Sequence edits in a minibinder against a transglycosylase SLT domain-containing protein

The target is a transglycosylase SLT domain-containing protein from the Parcubacteria group.

Target sequence: MSFAASIALAVSLALSGQTAAAAPQITVVTMPAAQTVEEYVRDYFADTPIMIEVARCESHFKQFDKDGSVHRGVVNDQDVGVMQVNEHYHLAVADKLGLDLYSIQGNLAYAKYLYEKEGTQPWSSSSPCWKKSSVYKKELALSK

Starting binder sequence: MELDIDPNMTIEEVIQVVKEKYPDAIIIVERDEEDGDINLSVEIPEEGEIKYFRIKQGNGLKLTVEIKKSR

The two are predicted to dock like this:
Amino acid sequence: MSFAASIALAVSLALSGQTAAAAPQITVVTMPAAQTVEEYVRDYFADTPIMIEVARCESHFKQFDKDGSVHRGVVNDQDVGVMQVNEHYHLAVADKLGLDLYSIQGNLAYAKYLYEKEGTQPWSSSSPCWKKSSVYKKELALSK
Amino acid sequence: MELDIDPNMTIEEVIQVVKEKYPDAIIIVERDEEDGDINLSVEIPEEGEIKYFRIKQGNGLKLTVEIKKSR
């Protein structure tokens, strides 16, 4: 609530009338303030890289459909979000944990909870995909 | 909580408004490959709300704002 805001606006209008650039005039806004689903998943599971491969295999890193609704599985439309967590089996537990399966943060956090209890078993139906990854093959080789 | 978002904003302006009001918001950007529109989902952790924004790319026509409940 200062007079400086009015002056800055007038200067910005004058500059925008003479430049062809669409970029911000005062500061460069970088994508660190916002992320793709893939970037968020890779950051979230940086220490558990097999779960990044699971996300790729289950949803191709898709959290929301075009209309803003949560992404659902083609075979089973109760599988929701980037990790394809089944809401029929998991919604009550997720609610008790305070995790929203329909948000990206809650979807990943619940998937992490499942991974800590059961490993990759909840995603065994996509195992032909993520077992082909170099991450899985490296882990398997080390376990021998 | 309320966001001061209007249909004439650019994607960068929307992100800035969100981050100024909710510094801890999780902002997810997804581009629709068929039409090139930008979809923003904004997760506000303290309120458990997801706000969904569809932004027309390339002509600045309008911001279509939809508020979706997570449930």

All structures and effects described here are computed predictions, and none has been confirmed by experiment.

Step 1. The starting binder receives I26→M and S41→A. Its I26 rests against target Y40 and Q105, and its S41 against target F64. Compared with the starting design, the pair produces looser predicted binding. The variant has no reliable placement on the target, so contacts cannot show which edit is responsible.

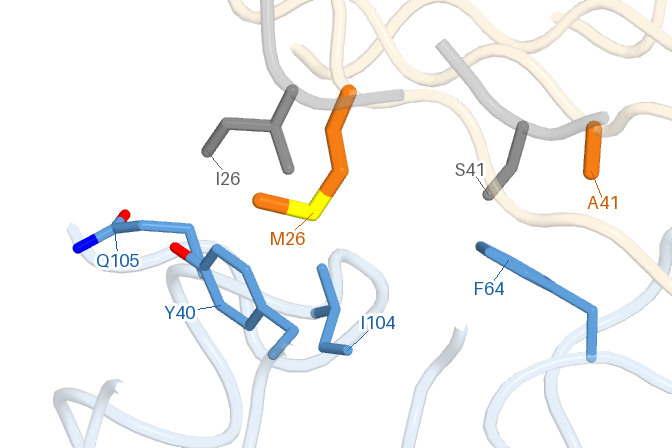
I26→M and S41→A, overlaid on the earlier pose near target Y40, F64, I104 and Q105, with old side chains gray, new ones orange and target residues blue. Here and below, any dashes link polar atoms that lie close in one sampled model; the text follows the consensus of the predictions, so the two can differ.

Step 2. E34→R and N39→H alter a loop residue and a strand 2 residue of the binder, both only grazing target K66. The pair greatly impairs predicted binding. No dependable pose emerges, although replacing an acid with arginine near a lysine may introduce repulsion.

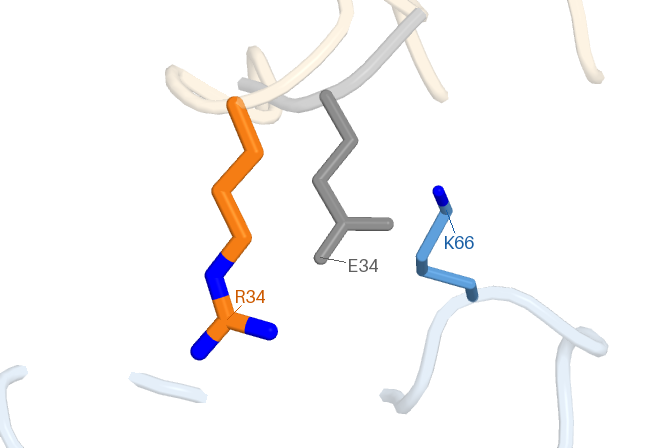
E34→R beside target K66.

Step 3. The edits are Y52→E, R54→Y and S70→H. On binder strand 3, Y52 touches target G68, and R54 lies against target K66 and hydrogen-bonds to its backbone. Binder loop residue S70 hydrogen-bonds to target D100. The result is a large loss of predicted binding. With several contacting residues replaced and the pose uncertain, the cause stays open.

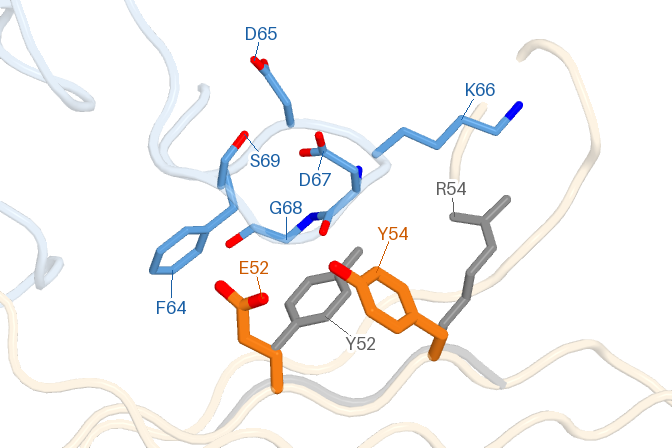
Y52→E and R54→Y, overlaid on the earlier pose near target F64 through S69.

Step 4. V29→I is paired with Y52→H. Binder V29, on strand 1, shares a backbone hydrogen bond with target Q35, and binder Y52 touches target G68. The edits boost predicted binding, and both enter the running best. I29 keeps the bond and adds packing against target A34 and Q35. H52 contacts target F64 and G68 and hydrogen-bonds to the G68 backbone, while binder R71 gains contact with target Y102. Either the extra methyl group or the new hydrogen bond could contribute.

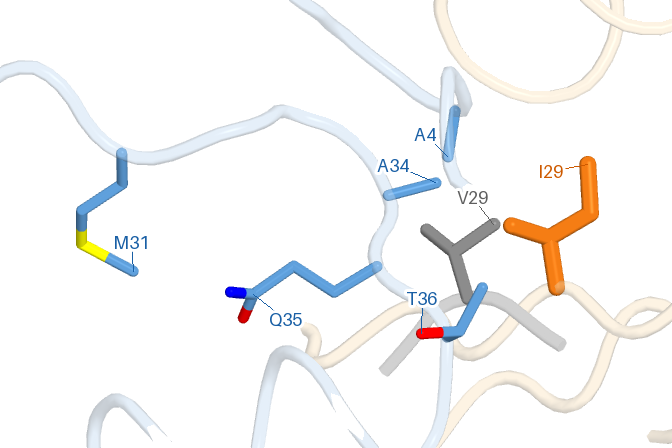
V29→I near target A34, Q35 and T36.

Step 5. I28→L accompanies E43→W. Binder I28, on strand 1, sits against target V37, Y40 and I104. Binder E43, on strand 2, contacts target S103 and I104 and hydrogen-bonds to the backbone of I104 and Q105. The prediction flags an affinity loss. The pose moves, and L28 keeps the same partners, but W43 lies against target D100 and S103 without the hydrogen bonds. Losing a carboxylate suited to backbone NH groups is the likelier cause.

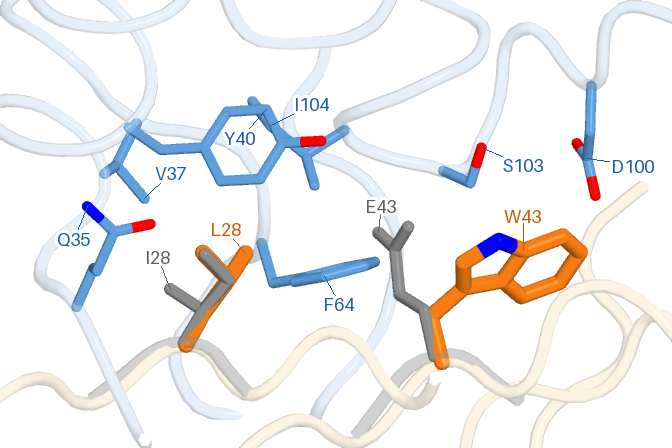
I28→L and E43→W near target V37, Y40, D100, S103 and I104.

Step 6. The binder receives I29→V and R54→H. Its I29 contacts target A34 and Q35, and its R54 lies against target K66 despite their like charges. Compared with the running best, the pair produces looser modelled binding. V29 retains only the backbone bond, and H54 has no persistent contact. The lost packing appears to outweigh a new salt bridge from binder R71 to target D95.

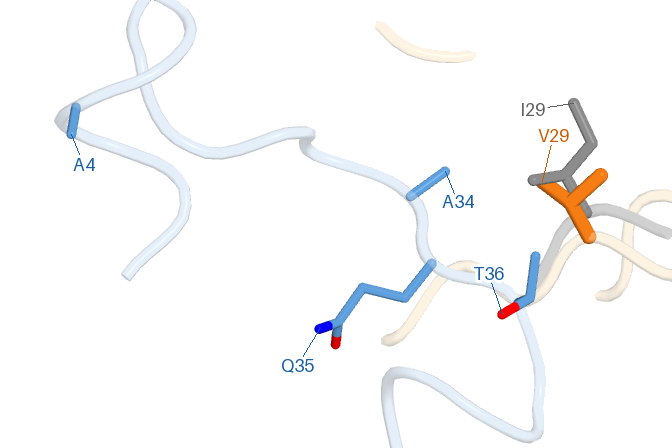
I29→V near target A34, Q35 and T36.

Step 7. I29→V and H52→Y are combined with E34→D. Binder I29 contacts target A34 and Q35, binder H52 contacts target F64 and G68, and binder E34 has no stable partner. The combination impairs predicted binding. V29 again loses its packing. Y52 leaves target F64, touches D67 and G68, and bonds to the backbone of K66 instead of G68. New links from binder K68 and R71 to target D67 and D95, respectively, apparently do not compensate for reversing step 4.

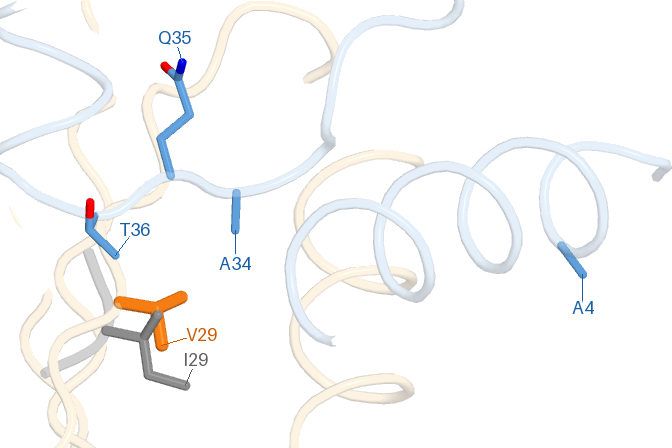
I29→V with target A4, A34, Q35 and T36.

Step 8. The edits are D6→T and I28→L. Binder loop residue D6 has no lasting target contact, whereas I28 meets target V37, Y40 and I104. The result is a predicted gain over the running best, and both edits are kept. L28 holds those partners and also reaches target F64, while T6 remains unengaged. Leucine, branching farther from the backbone, may fit this hydrophobic patch better, though it is not tested alone.

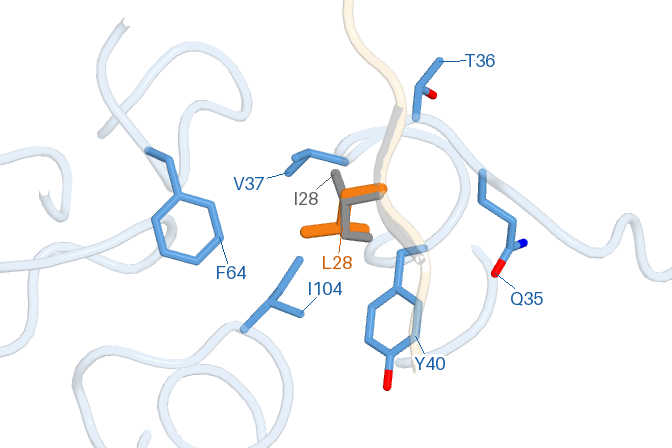
I28→L among target V37, Y40, F64 and I104.

Step 9. E43→R, I50→N and R71→M are made together. Binder E43 bonds to the backbone of target I104 and Q105. Binder I50, on strand 3, covers target F64 and S103, and the terminal R71 brushes target L91 and Y102. The edits sharply reduce predicted binding. In an altered pose, R43 forms a salt bridge with target D100 and a hydrogen bond with Q105, N50 touches only target F64, and M71 meets target S69 and Y102. Binder L28 loses target F64. The new interactions seem a poor exchange for the original backbone bonds and nonpolar packing.

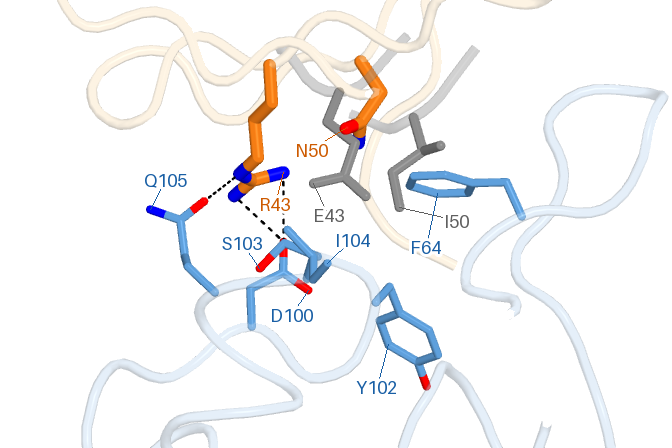
E43→R and I50→N near target F64, D100, S103 and Q105.

Step 10. The binder receives E30→M, D32→N and E43→L. On strand 1, E30 grazes target F64 and D32 forms a salt bridge with target K66, while E43 holds its bonds to the target backbone. The prediction flags a large affinity loss. No trustworthy pose results, but removing the acids plausibly costs both the salt bridge and the hydrogen bonds.

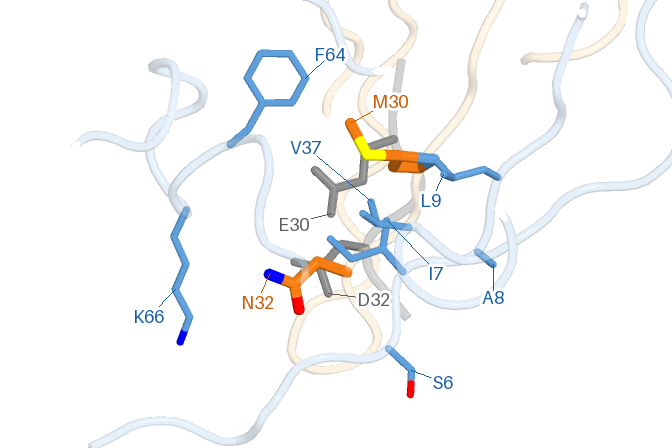
E30→M and D32→N near target V37, F64 and K66.

Step 11. L28→V is paired with N39→E. Binder L28 contacts target V37, Y40, F64 and I104, and binder N39 scarcely reaches target K66. Compared with the running best, the pair produces much looser predicted binding. V28 gains target T36 but loses Y40 and F64, and E39 remains marginal. The binder repositions, parting its I50 from target F64 and its H52 from target G68. Valine may be too short to span the patch.

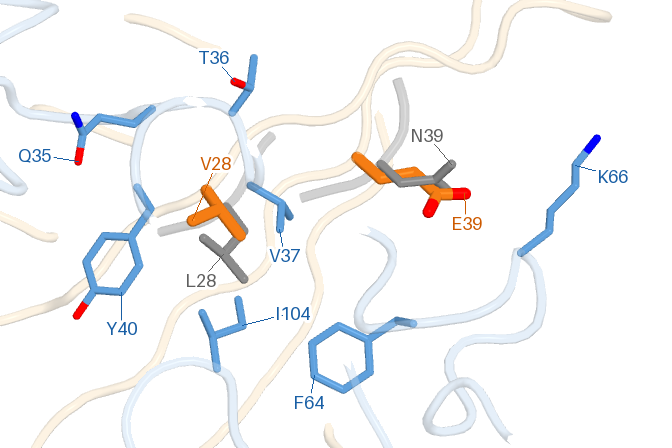
L28→V and N39→E near target V37, Y40, F64, K66 and I104.

Step 12. E2→N, I11→V and K51→L fall in a loop, helix 1 and strand 3 of the binder, at positions with no consistent target contact. The set improves predicted binding and is carried forward. The new residues do not engage the target either, although binder I15 now touches target A33. A subtle adjustment of the helix is conceivable, but the contacts do not really explain the gain.

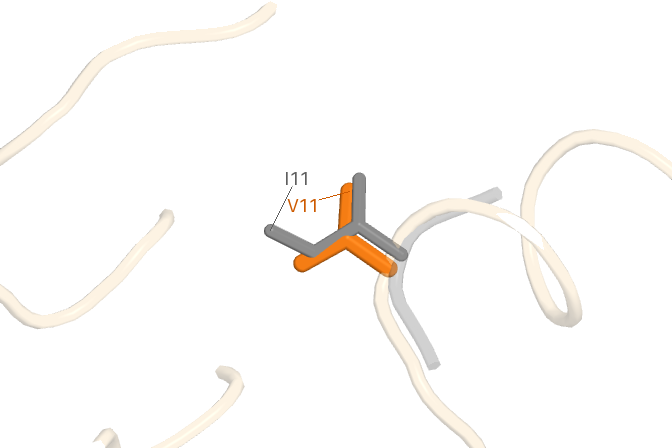
I11→V, with no target residue near enough to be drawn.

Step 13. The edits are I26→M and L28→H. Binder I26 contacts target Y40 and Q105, and L28 occupies the adjacent hydrophobic patch. The result is a large predicted loss relative to the running best. M26 keeps its partners, whereas H28 loses target V37 and F64. Binder E30 gains a bond to the target V37 backbone, but a polar imidazole probably suits this nonpolar surface poorly.

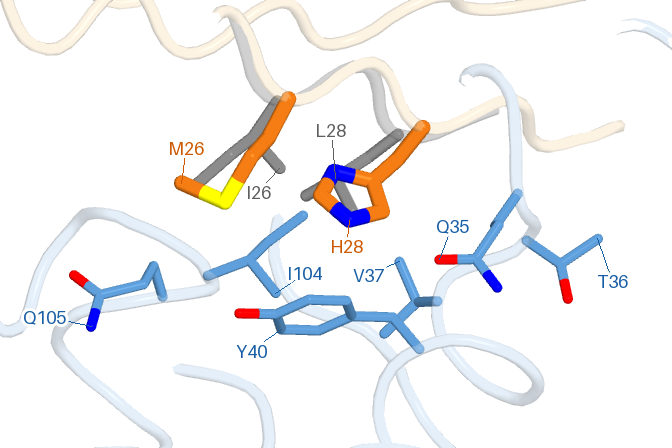
L28→H and I26→M near target V37, Y40, I104 and Q105, with the old binder overlaid on the new pose.

Step 14. I27→Y, D35→Q and E43→L are combined. Binder I27, on strand 1, touches target A34 and pairs with the Q35 backbone. Binder loop residue D35 skims target K66, and E43 bonds to the target I104 backbone. The edits greatly reduce modelled binding. Y27 preserves its contacts and Q35 has none that last, while L43 rests on target F64 and S103 without a hydrogen bond. The displaced binder loses its helix contacts with target A33 and its L28 contact with target V37. This again suggests that the glutamate helps set the pose.

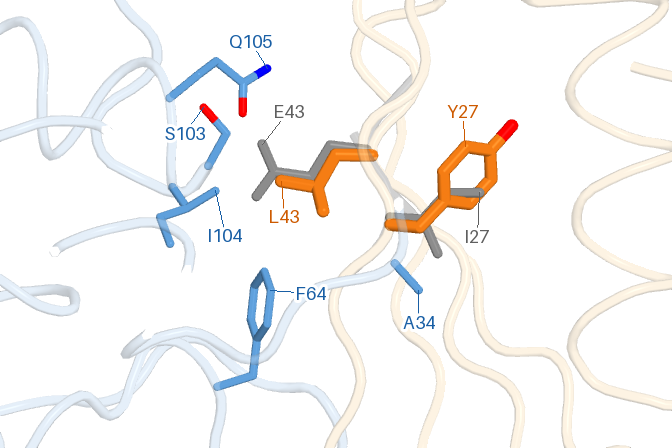
E43→L and I27→Y near target A34, F64, S103 and I104, with the old binder overlaid on the new pose.

Step 15. The binder receives I15→E, D32→Q and I50→S. Its helix residue I15 contacts target A33 and A34, D32 pairs with target K66, and I50 covers target F64 and S103. The prediction flags a steep drop in affinity. In a changed pose, E15 keeps its partners and bonds to the target A34 backbone. Q32 touches target K66, whose salt bridge passes to binder E34, and S50 disengages. Lost hydrophobic cover on target F64 is one plausible cause.

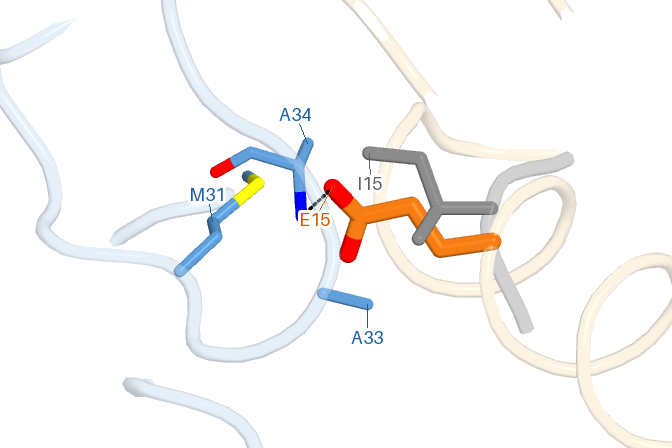
I15→E near target M31, A33 and A34, with the old binder overlaid on the new pose.

Step 16. V17→A accompanies S41→Y. Binder helix residue V17 has no regular target partner, and S41 touches target F64. Compared with the running best, the pair produces roughly equivalent predicted binding and is not kept. Y41 contacts target F64 and bonds to the D65 backbone, but binder H52 loses target F64 and its bond to G68. These changes may cancel.

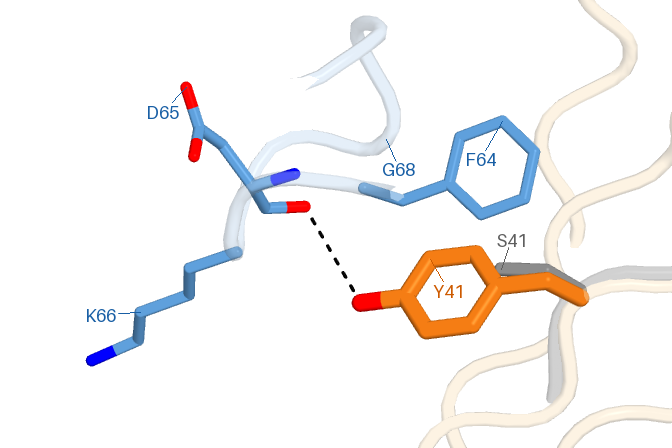
S41→Y near target F64, D65, K66 and G68, with the old binder overlaid on the new pose.

Step 17. The edits are S41→L, E43→L and H52→N. Binder S41 and H52 touch target F64, and E43 and H52 bond to the target backbone at I104 and G68, respectively. The set severely impairs predicted binding. The binder cannot be placed reliably, so no contact accounts for the loss, although it agrees with the other variants lacking E43.

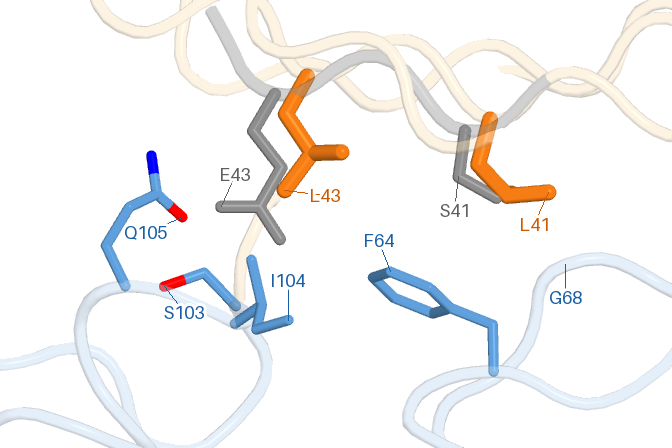
E43→L and S41→L near target F64, G68, S103, I104 and Q105.

The overall best design comes from step 12 and is predicted to bind far better than the start. It carries E2→N, D6→T, I11→V, I28→L, V29→I, K51→L and Y52→H.

Final binder sequence: MNLDITPNMTVEEVIQVVKEKYPDAIILIERDEEDGDINLSVEIPEEGEILHFRIKQGNGLKLTVEIKKSR

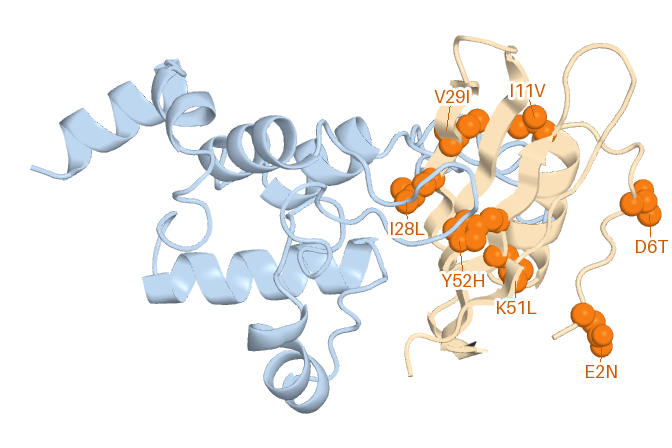
The final complex, with the target pale blue, the binder pale orange and side chains that differ from the start as orange spheres.

The predictions favor a binder whose first strand pairs with the backbone of target Q35 through positions 27 and 29, surrounded by aliphatic side chains. Isoleucine at 29 packs along target A34 to T36, leucine at 28 spans target V37, Y40, F64 and I104, and isoleucines at 15, 26 and 50 cover neighboring surfaces. The favored polar residues are glutamate at 43 for the target I104 backbone, histidine at 52 for target F64 and G68, and aspartate at 32 opposite target K66.

The predictions disfavor variants with a short or polar residue at 28, a small polar residue at 50, or fewer acids near target K66. Every variant replacing binder E43 also fares worse. Because the edits always come in combination, each of these single-position preferences remains an inference.